The binder covered a largely helical surface of the twin-arginine translocation signal domain-containing protein from Paracoccus, where tryptophans and histidines lay among acidic side chains and were flanked by loops. The structures and binding changes described here were all computed by a predictive model, and none was measured.

The target sequence was: MKRRDLMRLAPAALVAGAAPPAGAVGVEETPVMKLFREWQPLHQFVCTSASAGMPDEEWNPLHDRVWDIADRIFATPAQTAQDFIAKVICHTVWGEHGLPDEGQNPSLWAEARALIGGAA

The starting 63-residue minibinder was: MLSKNEAKSAISYYLRELKLDNPKYRNLSDEEIEELVEYIYIDAEEYGVTKEDVKRIVKSHLR

Folding the sequences together gives this model.
Amino acid sequence: MKRRDLMRLAPAALVAGAAPPAGAVGVEETPVMKLFREWQPLHQFVCTSASAGMPDEEWNPLHDRVWDIADRIFATPAQTAQDFIAKVICHTVWGEHGLPDEGQNPSLWAEARALIGGAA
Amino acid sequence: MLSKNEAKSAISYYLRELKLDNPKYRNLSDEEIEELVEYIYIDAEEYGVTKEDVKRIVKSHLR
Repeated sequence: MKRRDLMRLAPAALVAGAAPPAGAVGVEETPVMKLFREWQPLHQFVCTSASAGMPDEEWNPLHDRVWDIADRIFATPAQTAQDFIAKVICHTVWGEHGLPDEGQNPSLWAEARALIGGAA
Repeated sequence: MLSKNEAKSAISYYLRELKLDNPKYRNLSDEEIEELVEYIYIDAEEYGVTKEDVKRIVKSHLR
């Protein structure tokens, strides 16, 4: 038995968590995280200098899509702390923008309270 | 100086954030938001849009 096969299995096992046989992935990601994985690369292209040369007629639909995905993230109940973190990132762009307060978005903070396990 | 797309993206974020405190603008449709983003950008681009000024520029348009 070749030692190289063991070393290949270890990296493949880590990646296999991300790339198992097609269609065999369990329910490891929440609905929020599935949407976030669509949002993040699209936002990174559309809302940064990466798209700087794009004409308006091409850019505008992509910008609308960024917000369509973000709105779906916001409307989808958070199931985990990771889901809430994703909502914070979408709201703030990693802290560049403000997070809505409780009066502006009470359901966001109700989710936070439920997830942290605290009383109101 | 922000590129056009960066400026419009930042305007969109600040507009959605700041309009919540202004009843005149609170109920804008997505289409109306896009129109206002374009209007604010065009009004401001002549003087150059910097990252530091975008929030103030949007806030001034929501009075």

Most contacts came from the binder's first helix. Each variant was compared with the parent sequence, meaning the best design up to that point, and its mutations were kept only if it improved on that sequence.

Mutating serine 12 to glycine sent computed binding sharply down. In the first helix, the binder's Ser12 had hydrogen-bonded to target Trp67, and the variant could not be placed reliably on the target. Glycine removes the hydroxyl and also favors helices less, so either effect may have contributed.

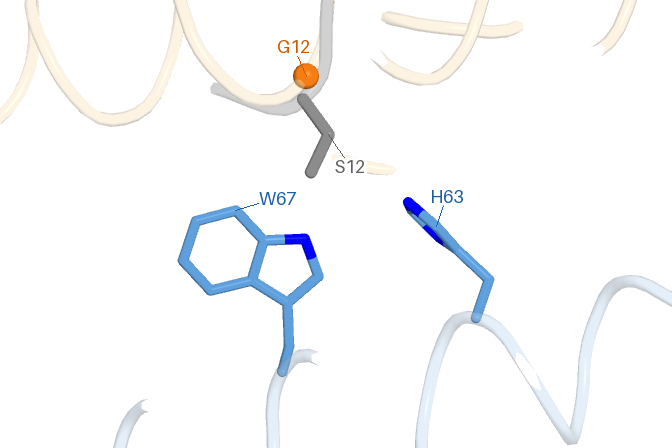
Serine 12 (gray) to glycine (orange), with target His63 and Trp67 in blue. In every panel, a dashed line is a polar contact in that particular model; the description keeps to bonds found in a majority of the models.

A variant combined serine 9 to glutamate, serine 12 to proline, tyrosine 13 to tryptophan and glutamate 17 to lysine, and computed binding went far down. The original residues had formed a strip along the first helix, meeting target Cys47, Trp67, Cys90, Val93, His97 and Gly98. No dependable pose remained. Proline could have distorted the helix, but the mutations were not tested separately.

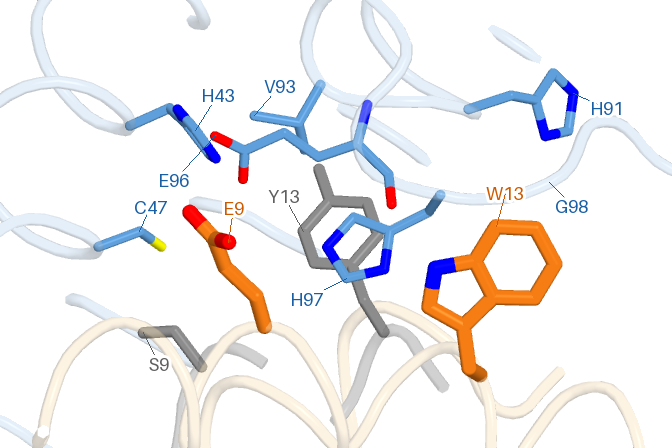
Tyrosine 13 to tryptophan and serine 9 to glutamate, overlaid on the parent pose near target Cys47, Val93 and His97.

With arginine 16 changed to glutamine, computed binding dropped steeply. The binder's Arg16 had rested against target Trp67, and the variant's placement was uncertain. Glutamine is shorter and probably offered the indole ring less surface than the broad, flat end of arginine had.

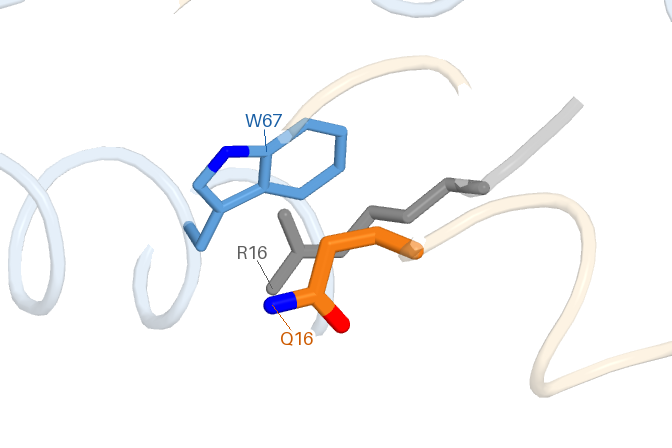
Arginine 16 to glutamine beside target Trp67.

The mutation of asparagine 5 to arginine greatly lowered computed binding. Near the start of the first helix, Asn5 had hydrogen-bonded to the side chain and backbone of target Ser51 while lying against target Trp59. The variant had no clear binding mode, which suggested that a long, charged side chain could not reproduce this close polar fit.

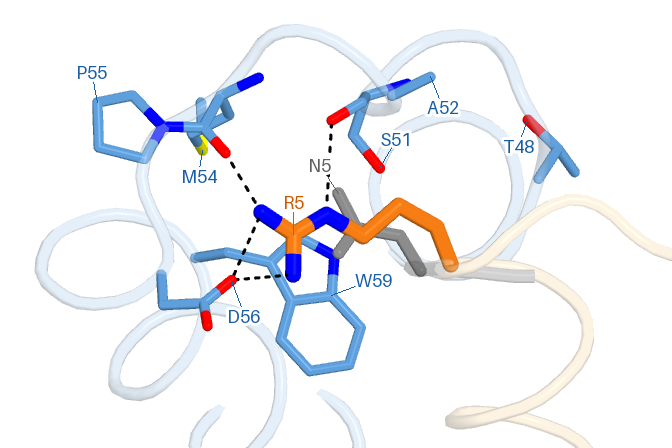
Asparagine 5 to arginine among target Ser51, Ala52, Met54 and Trp59.

When glutamate 17 was mutated to phenylalanine, computed binding went down. The binder's Glu17 had touched target Gly98 and hydrogen-bonded to its backbone, whereas the ring lay against target Gly98, Leu99 and Gln104. The pose moved, giving binder Arg16 a salt bridge to target Asp71 but breaking the hydrogen bond between binder Ser12 and target Trp67. The new contacts apparently did not repay those lost.

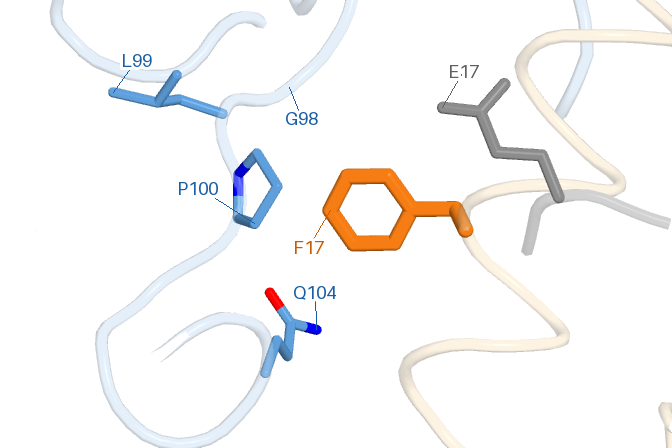
Glutamate 17 to phenylalanine near target Gly98, Leu99 and Gln104, with the parent overlaid on the new pose.

Changing asparagine 5 to leucine brought computed binding down by a wide margin, and no trustworthy complex emerged. Leucine is close to asparagine in size, but its side chain cannot hydrogen-bond to target Ser51. Together with the arginine result, this pointed to a need for both compactness and polarity.

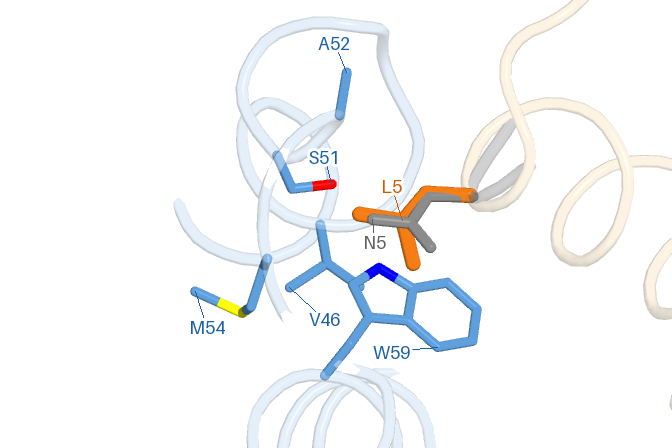
Asparagine 5 to leucine, overlaid on the parent pose beside target Ser51 and Trp59.

Serine 9 to arginine produced a large fall in computed binding. The binder's Ser9 had sat against target Cys47, and the variant could not be positioned with any certainty. There was probably too little room for arginine where the first helix approached the target.

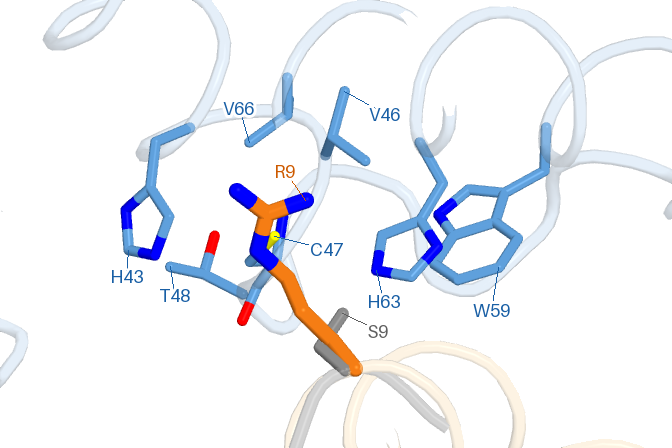
Serine 9 to arginine, overlaid on the parent pose near target Cys47, Trp59 and His63.

After glutamate 6 was changed to aspartate, computed binding went down markedly. The binder's Glu6 had lain along target Thr48 and Ser49, and the variant lacked a reliable pose. Because the charge was preserved, the shorter reach or weaker helix preference of aspartate was the likelier cause.

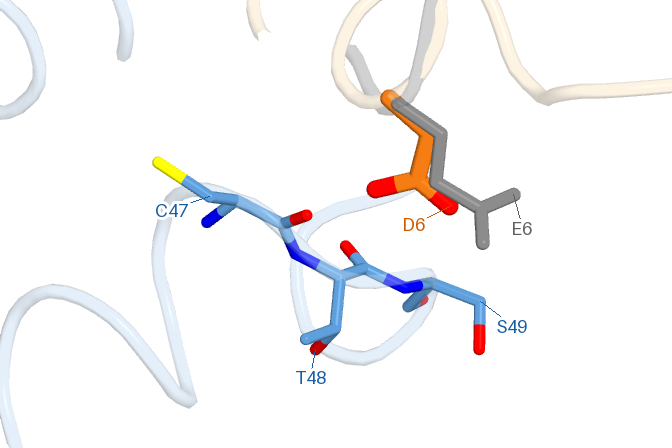
Glutamate 6 to aspartate, overlaid on the parent pose beside target Thr48 and Ser49.

Mutating serine 9 to alanine sent computed binding up. The binder's Ala9 kept the contact with target Cys47 and added one with target Trp59. A small, nonpolar, helix-favoring residue seemed to suit this spot between a sulfur and an aromatic ring, consistent with the poor showing of arginine. Ala9 entered the parent sequence.

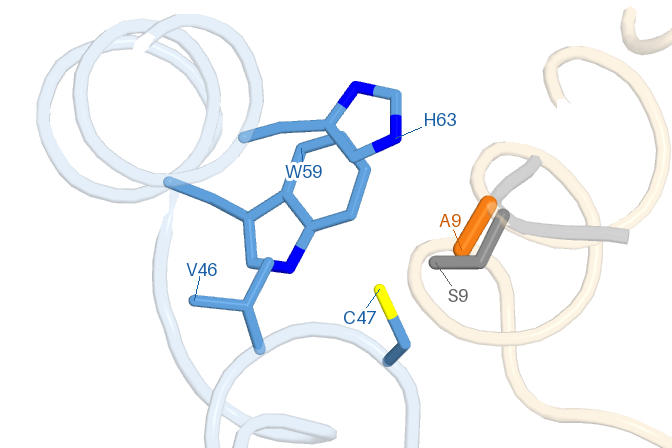
Serine 9 to alanine among target Val46, Cys47, Trp59 and His63.

With valine 37 changed to alanine, computed binding went down. Neither residue at this second-helix position made lasting contact with the target. Elsewhere, binder Leu20 reached target Pro100 and binder Glu34 hydrogen-bonded to target His63, so the contacts did not explain the decline. The smaller side chain may have loosened the binder's own fold.

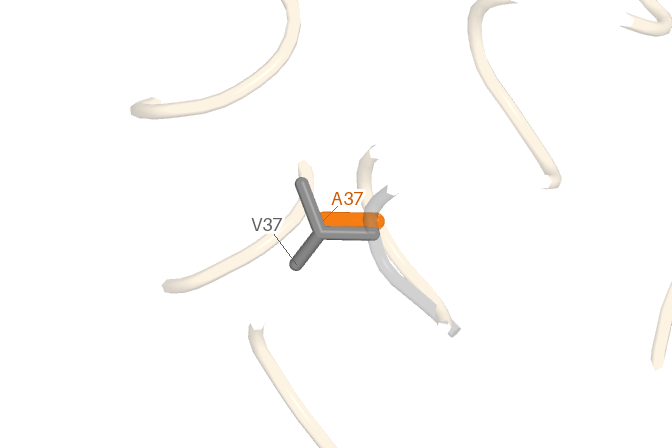
Valine 37 to alanine, with no target residue near enough to show.

Lysine 4 to arginine, tyrosine 13 to valine, glutamate 34 to serine and glutamate 38 to asparagine together drove computed binding far down. The binder's Lys4 had formed a salt bridge with target Asp56, and its Tyr13 had nestled among target Trp67, Val93 and His97 while bonding to the target's Cys90 backbone. In the second helix, Glu34 had been near the like charge of target Asp64, and Glu38 had no persistent partner. The variant's pose was unresolved. Loss of the tyrosine ring was a plausible cause, but was not isolated.

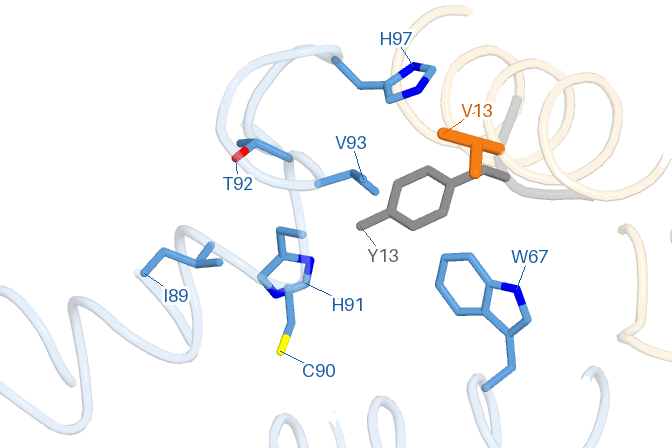
Tyrosine 13 to valine among target Trp67, Cys90, Val93 and His97.

The mutation of methionine 1 to glycine raised computed binding. Neither terminal residue engaged the target consistently, but the binder settled differently. Its Lys8 gained a salt bridge to target Asp56, and its Ser12 hydrogen-bonded to target His63 and packed against target Trp67. Binder Asp30 and Glu34 no longer sat near the like charges of target Asp71 and Asp64, although binder Tyr13 lost its bond to target Cys90. The improved charge pairing may have helped, but how glycine prompted it was unclear. Gly1 was retained alongside Ala9.

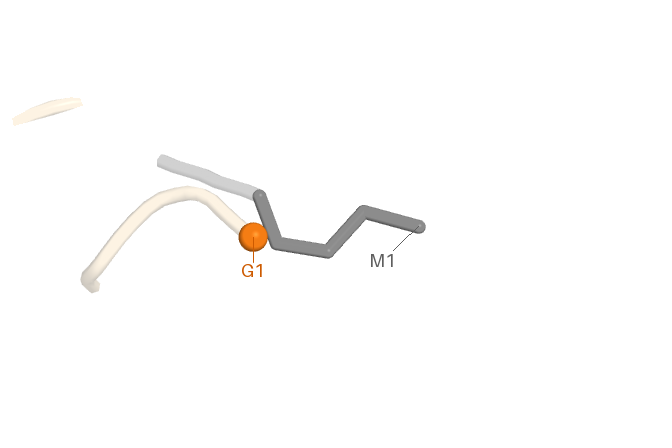
Methionine 1 to glycine, with no target residue close enough to appear.

A variant carrying lysine 4 to glutamate, leucine 20 to serine, serine 29 to asparagine and isoleucine 57 to leucine showed much lower computed binding. The binder's Glu4 faced target Asp56 with a like charge in place of a salt bridge. Its Ser20 only grazed target Pro100 and Gln104, where leucine had packed and made a backbone hydrogen bond to the latter. Binder position 29, in a loop, had no regular target partner, and binder Leu57 just brushed target His63. Repulsion and lost packing could both have contributed.

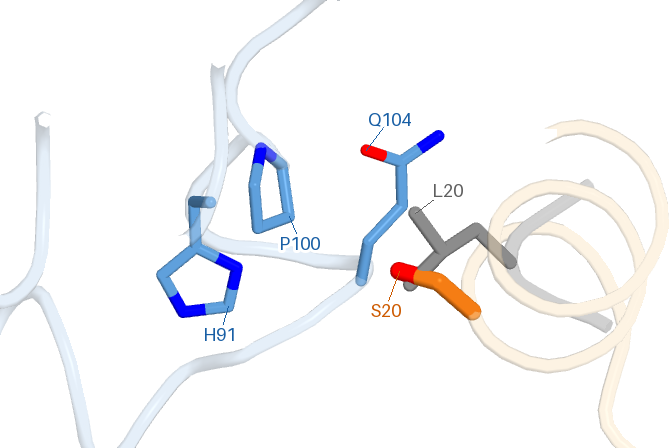
Leucine 20 to serine near target His91, Pro100 and Gln104.

A variant combined arginine 16 to phenylalanine, lysine 51 to leucine, isoleucine 57 to leucine and arginine 63 to glutamine, and computed binding went up. In the parent sequence, Arg16 had touched target Trp67 and His91 and hydrogen-bonded to that histidine. The phenylalanine instead spread across target Trp67, Ala70, Asp71 and Phe74, a partly aromatic patch that seemed well suited to a ring. Binder Leu57, in the third helix, made only glancing contact with target His63, and binder positions 51 and 63 had no stable contacts.

Elsewhere, the binder's Asn5 and Tyr13 gained hydrogen bonds to the backbones of target Ala52 and His91, respectively, and its Lys19 paired with target Asp71. Some packing by binder Ala9 and Leu20 was lost. Phe16 changed the interface most directly, but the gain could not be assigned to one mutation. All four passed into the parent sequence.

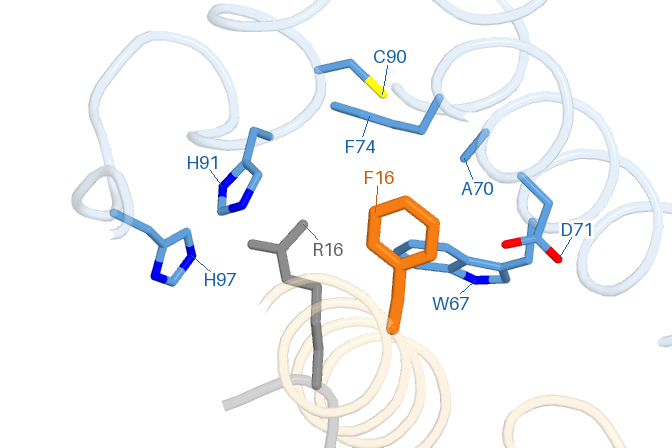
Arginine 16 to phenylalanine beside target Trp67, Ala70, Asp71, Phe74 and His91.

When serine 12 was mutated to asparagine, computed binding fell heavily. The binder's Asn12 still touched target His63 and Trp67, but lacked serine's hydrogen bond to the histidine. The pose changed, and binder Phe16 came away from target Ala70 and Asp71. As glycine had also fared badly, the position appeared to need both the small size and the hydroxyl of serine.

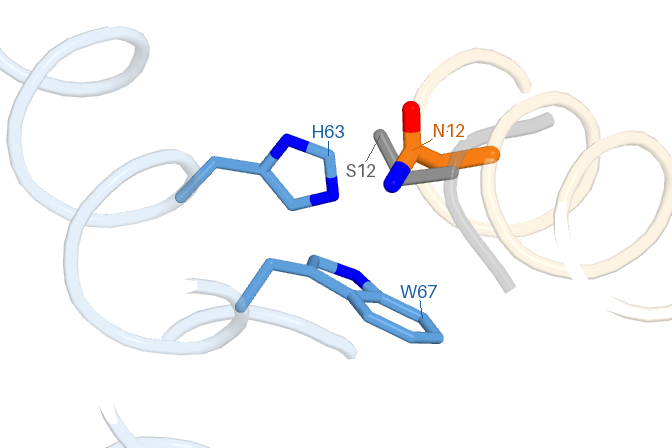
Serine 12 to asparagine beside target His63 and Trp67.

Changing aspartate 21 to asparagine took computed binding a long way down. The binder's Asp21 had hydrogen-bonded to target His91 and Asn105. Asparagine lost those bonds, staying against target Pro100 and forming a backbone hydrogen bond with target Gln104. As the binder moved, its Lys8 lost a bond to target Asn60 and its Ser12 left target His63 and Trp67, despite new contacts elsewhere. The two residues are similar in shape, so the charged carboxylate was probably what anchored this end of the helix.

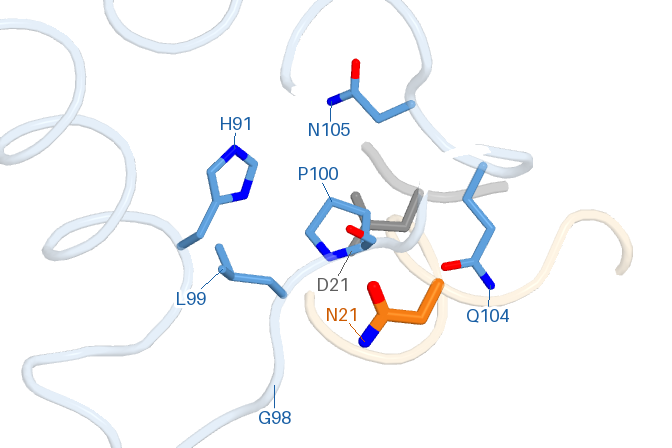
Aspartate 21 to asparagine near target His91, Pro100, Gln104 and Asn105.

Lysine 4 to asparagine, tyrosine 13 to arginine, leucine 20 to tyrosine and aspartate 21 to threonine jointly sent computed binding steeply down. The replaced residues had supplied a salt bridge to target Asp56, packing against target Trp67, Phe74, Val93 and His97, and hydrogen bonds to target His91 and Asn105. With no credible pose for the variant, the individual effects could not be distinguished.

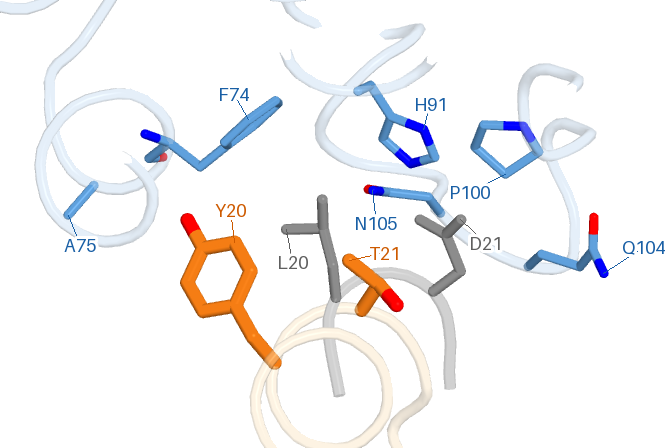
Aspartate 21 to threonine and leucine 20 to tyrosine, overlaid on the parent pose near target Phe74, His91, Pro100 and Asn105.

The best design overall carried Gly1, Ala9, Phe16, Leu51, Leu57 and Gln63. Its computed binding was far above that of the starting design, and its interface was predicted with confidence.

Its sequence was: GLSKNEAKAAISYYLFELKLDNPKYRNLSDEEIEELVEYIYIDAEEYGVTLEDVKRLVKSHLQ

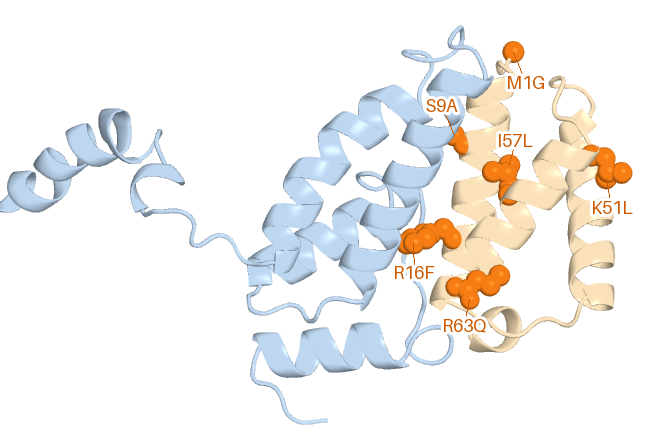
The whole final complex, with the target in pale blue, the binder in pale orange and side chains that differ from the start as orange spheres.

Overall, the predictions favored a binder that presented one closely fitted helix to this target. At the start of that helix, Lys4 and Lys8 supplied positive charge opposite target Asp56. The compact amide of binder Asn5 bonded to the backbone of target Ser51, Ala52 and Met54, and glutamate was preferred to aspartate at binder position 6. In the middle, small residues did best: alanine at position 9 against target Cys47, and serine at position 12 beside target His63 and Trp67. The binder's aromatic Tyr13 and Phe16 both met target Trp67, and its Leu20 covered target Phe74 and His91, although support for these three came from combined mutations. At the far end, binder Lys19 paired with target Asp71, and a carboxylate was favored at position 21, facing target His91 and Asn105.

The predictions argued against larger residues at binder positions 9 and 12, glycine at 12, arginine or leucine at 5, glutamine at 16, phenylalanine at 17 and asparagine at 21. They probably also disfavored proline within the first helix and an acidic residue at position 4. Positions away from the interface mattered as well, since valine was preferred to alanine at position 37 and glycine to methionine at position 1.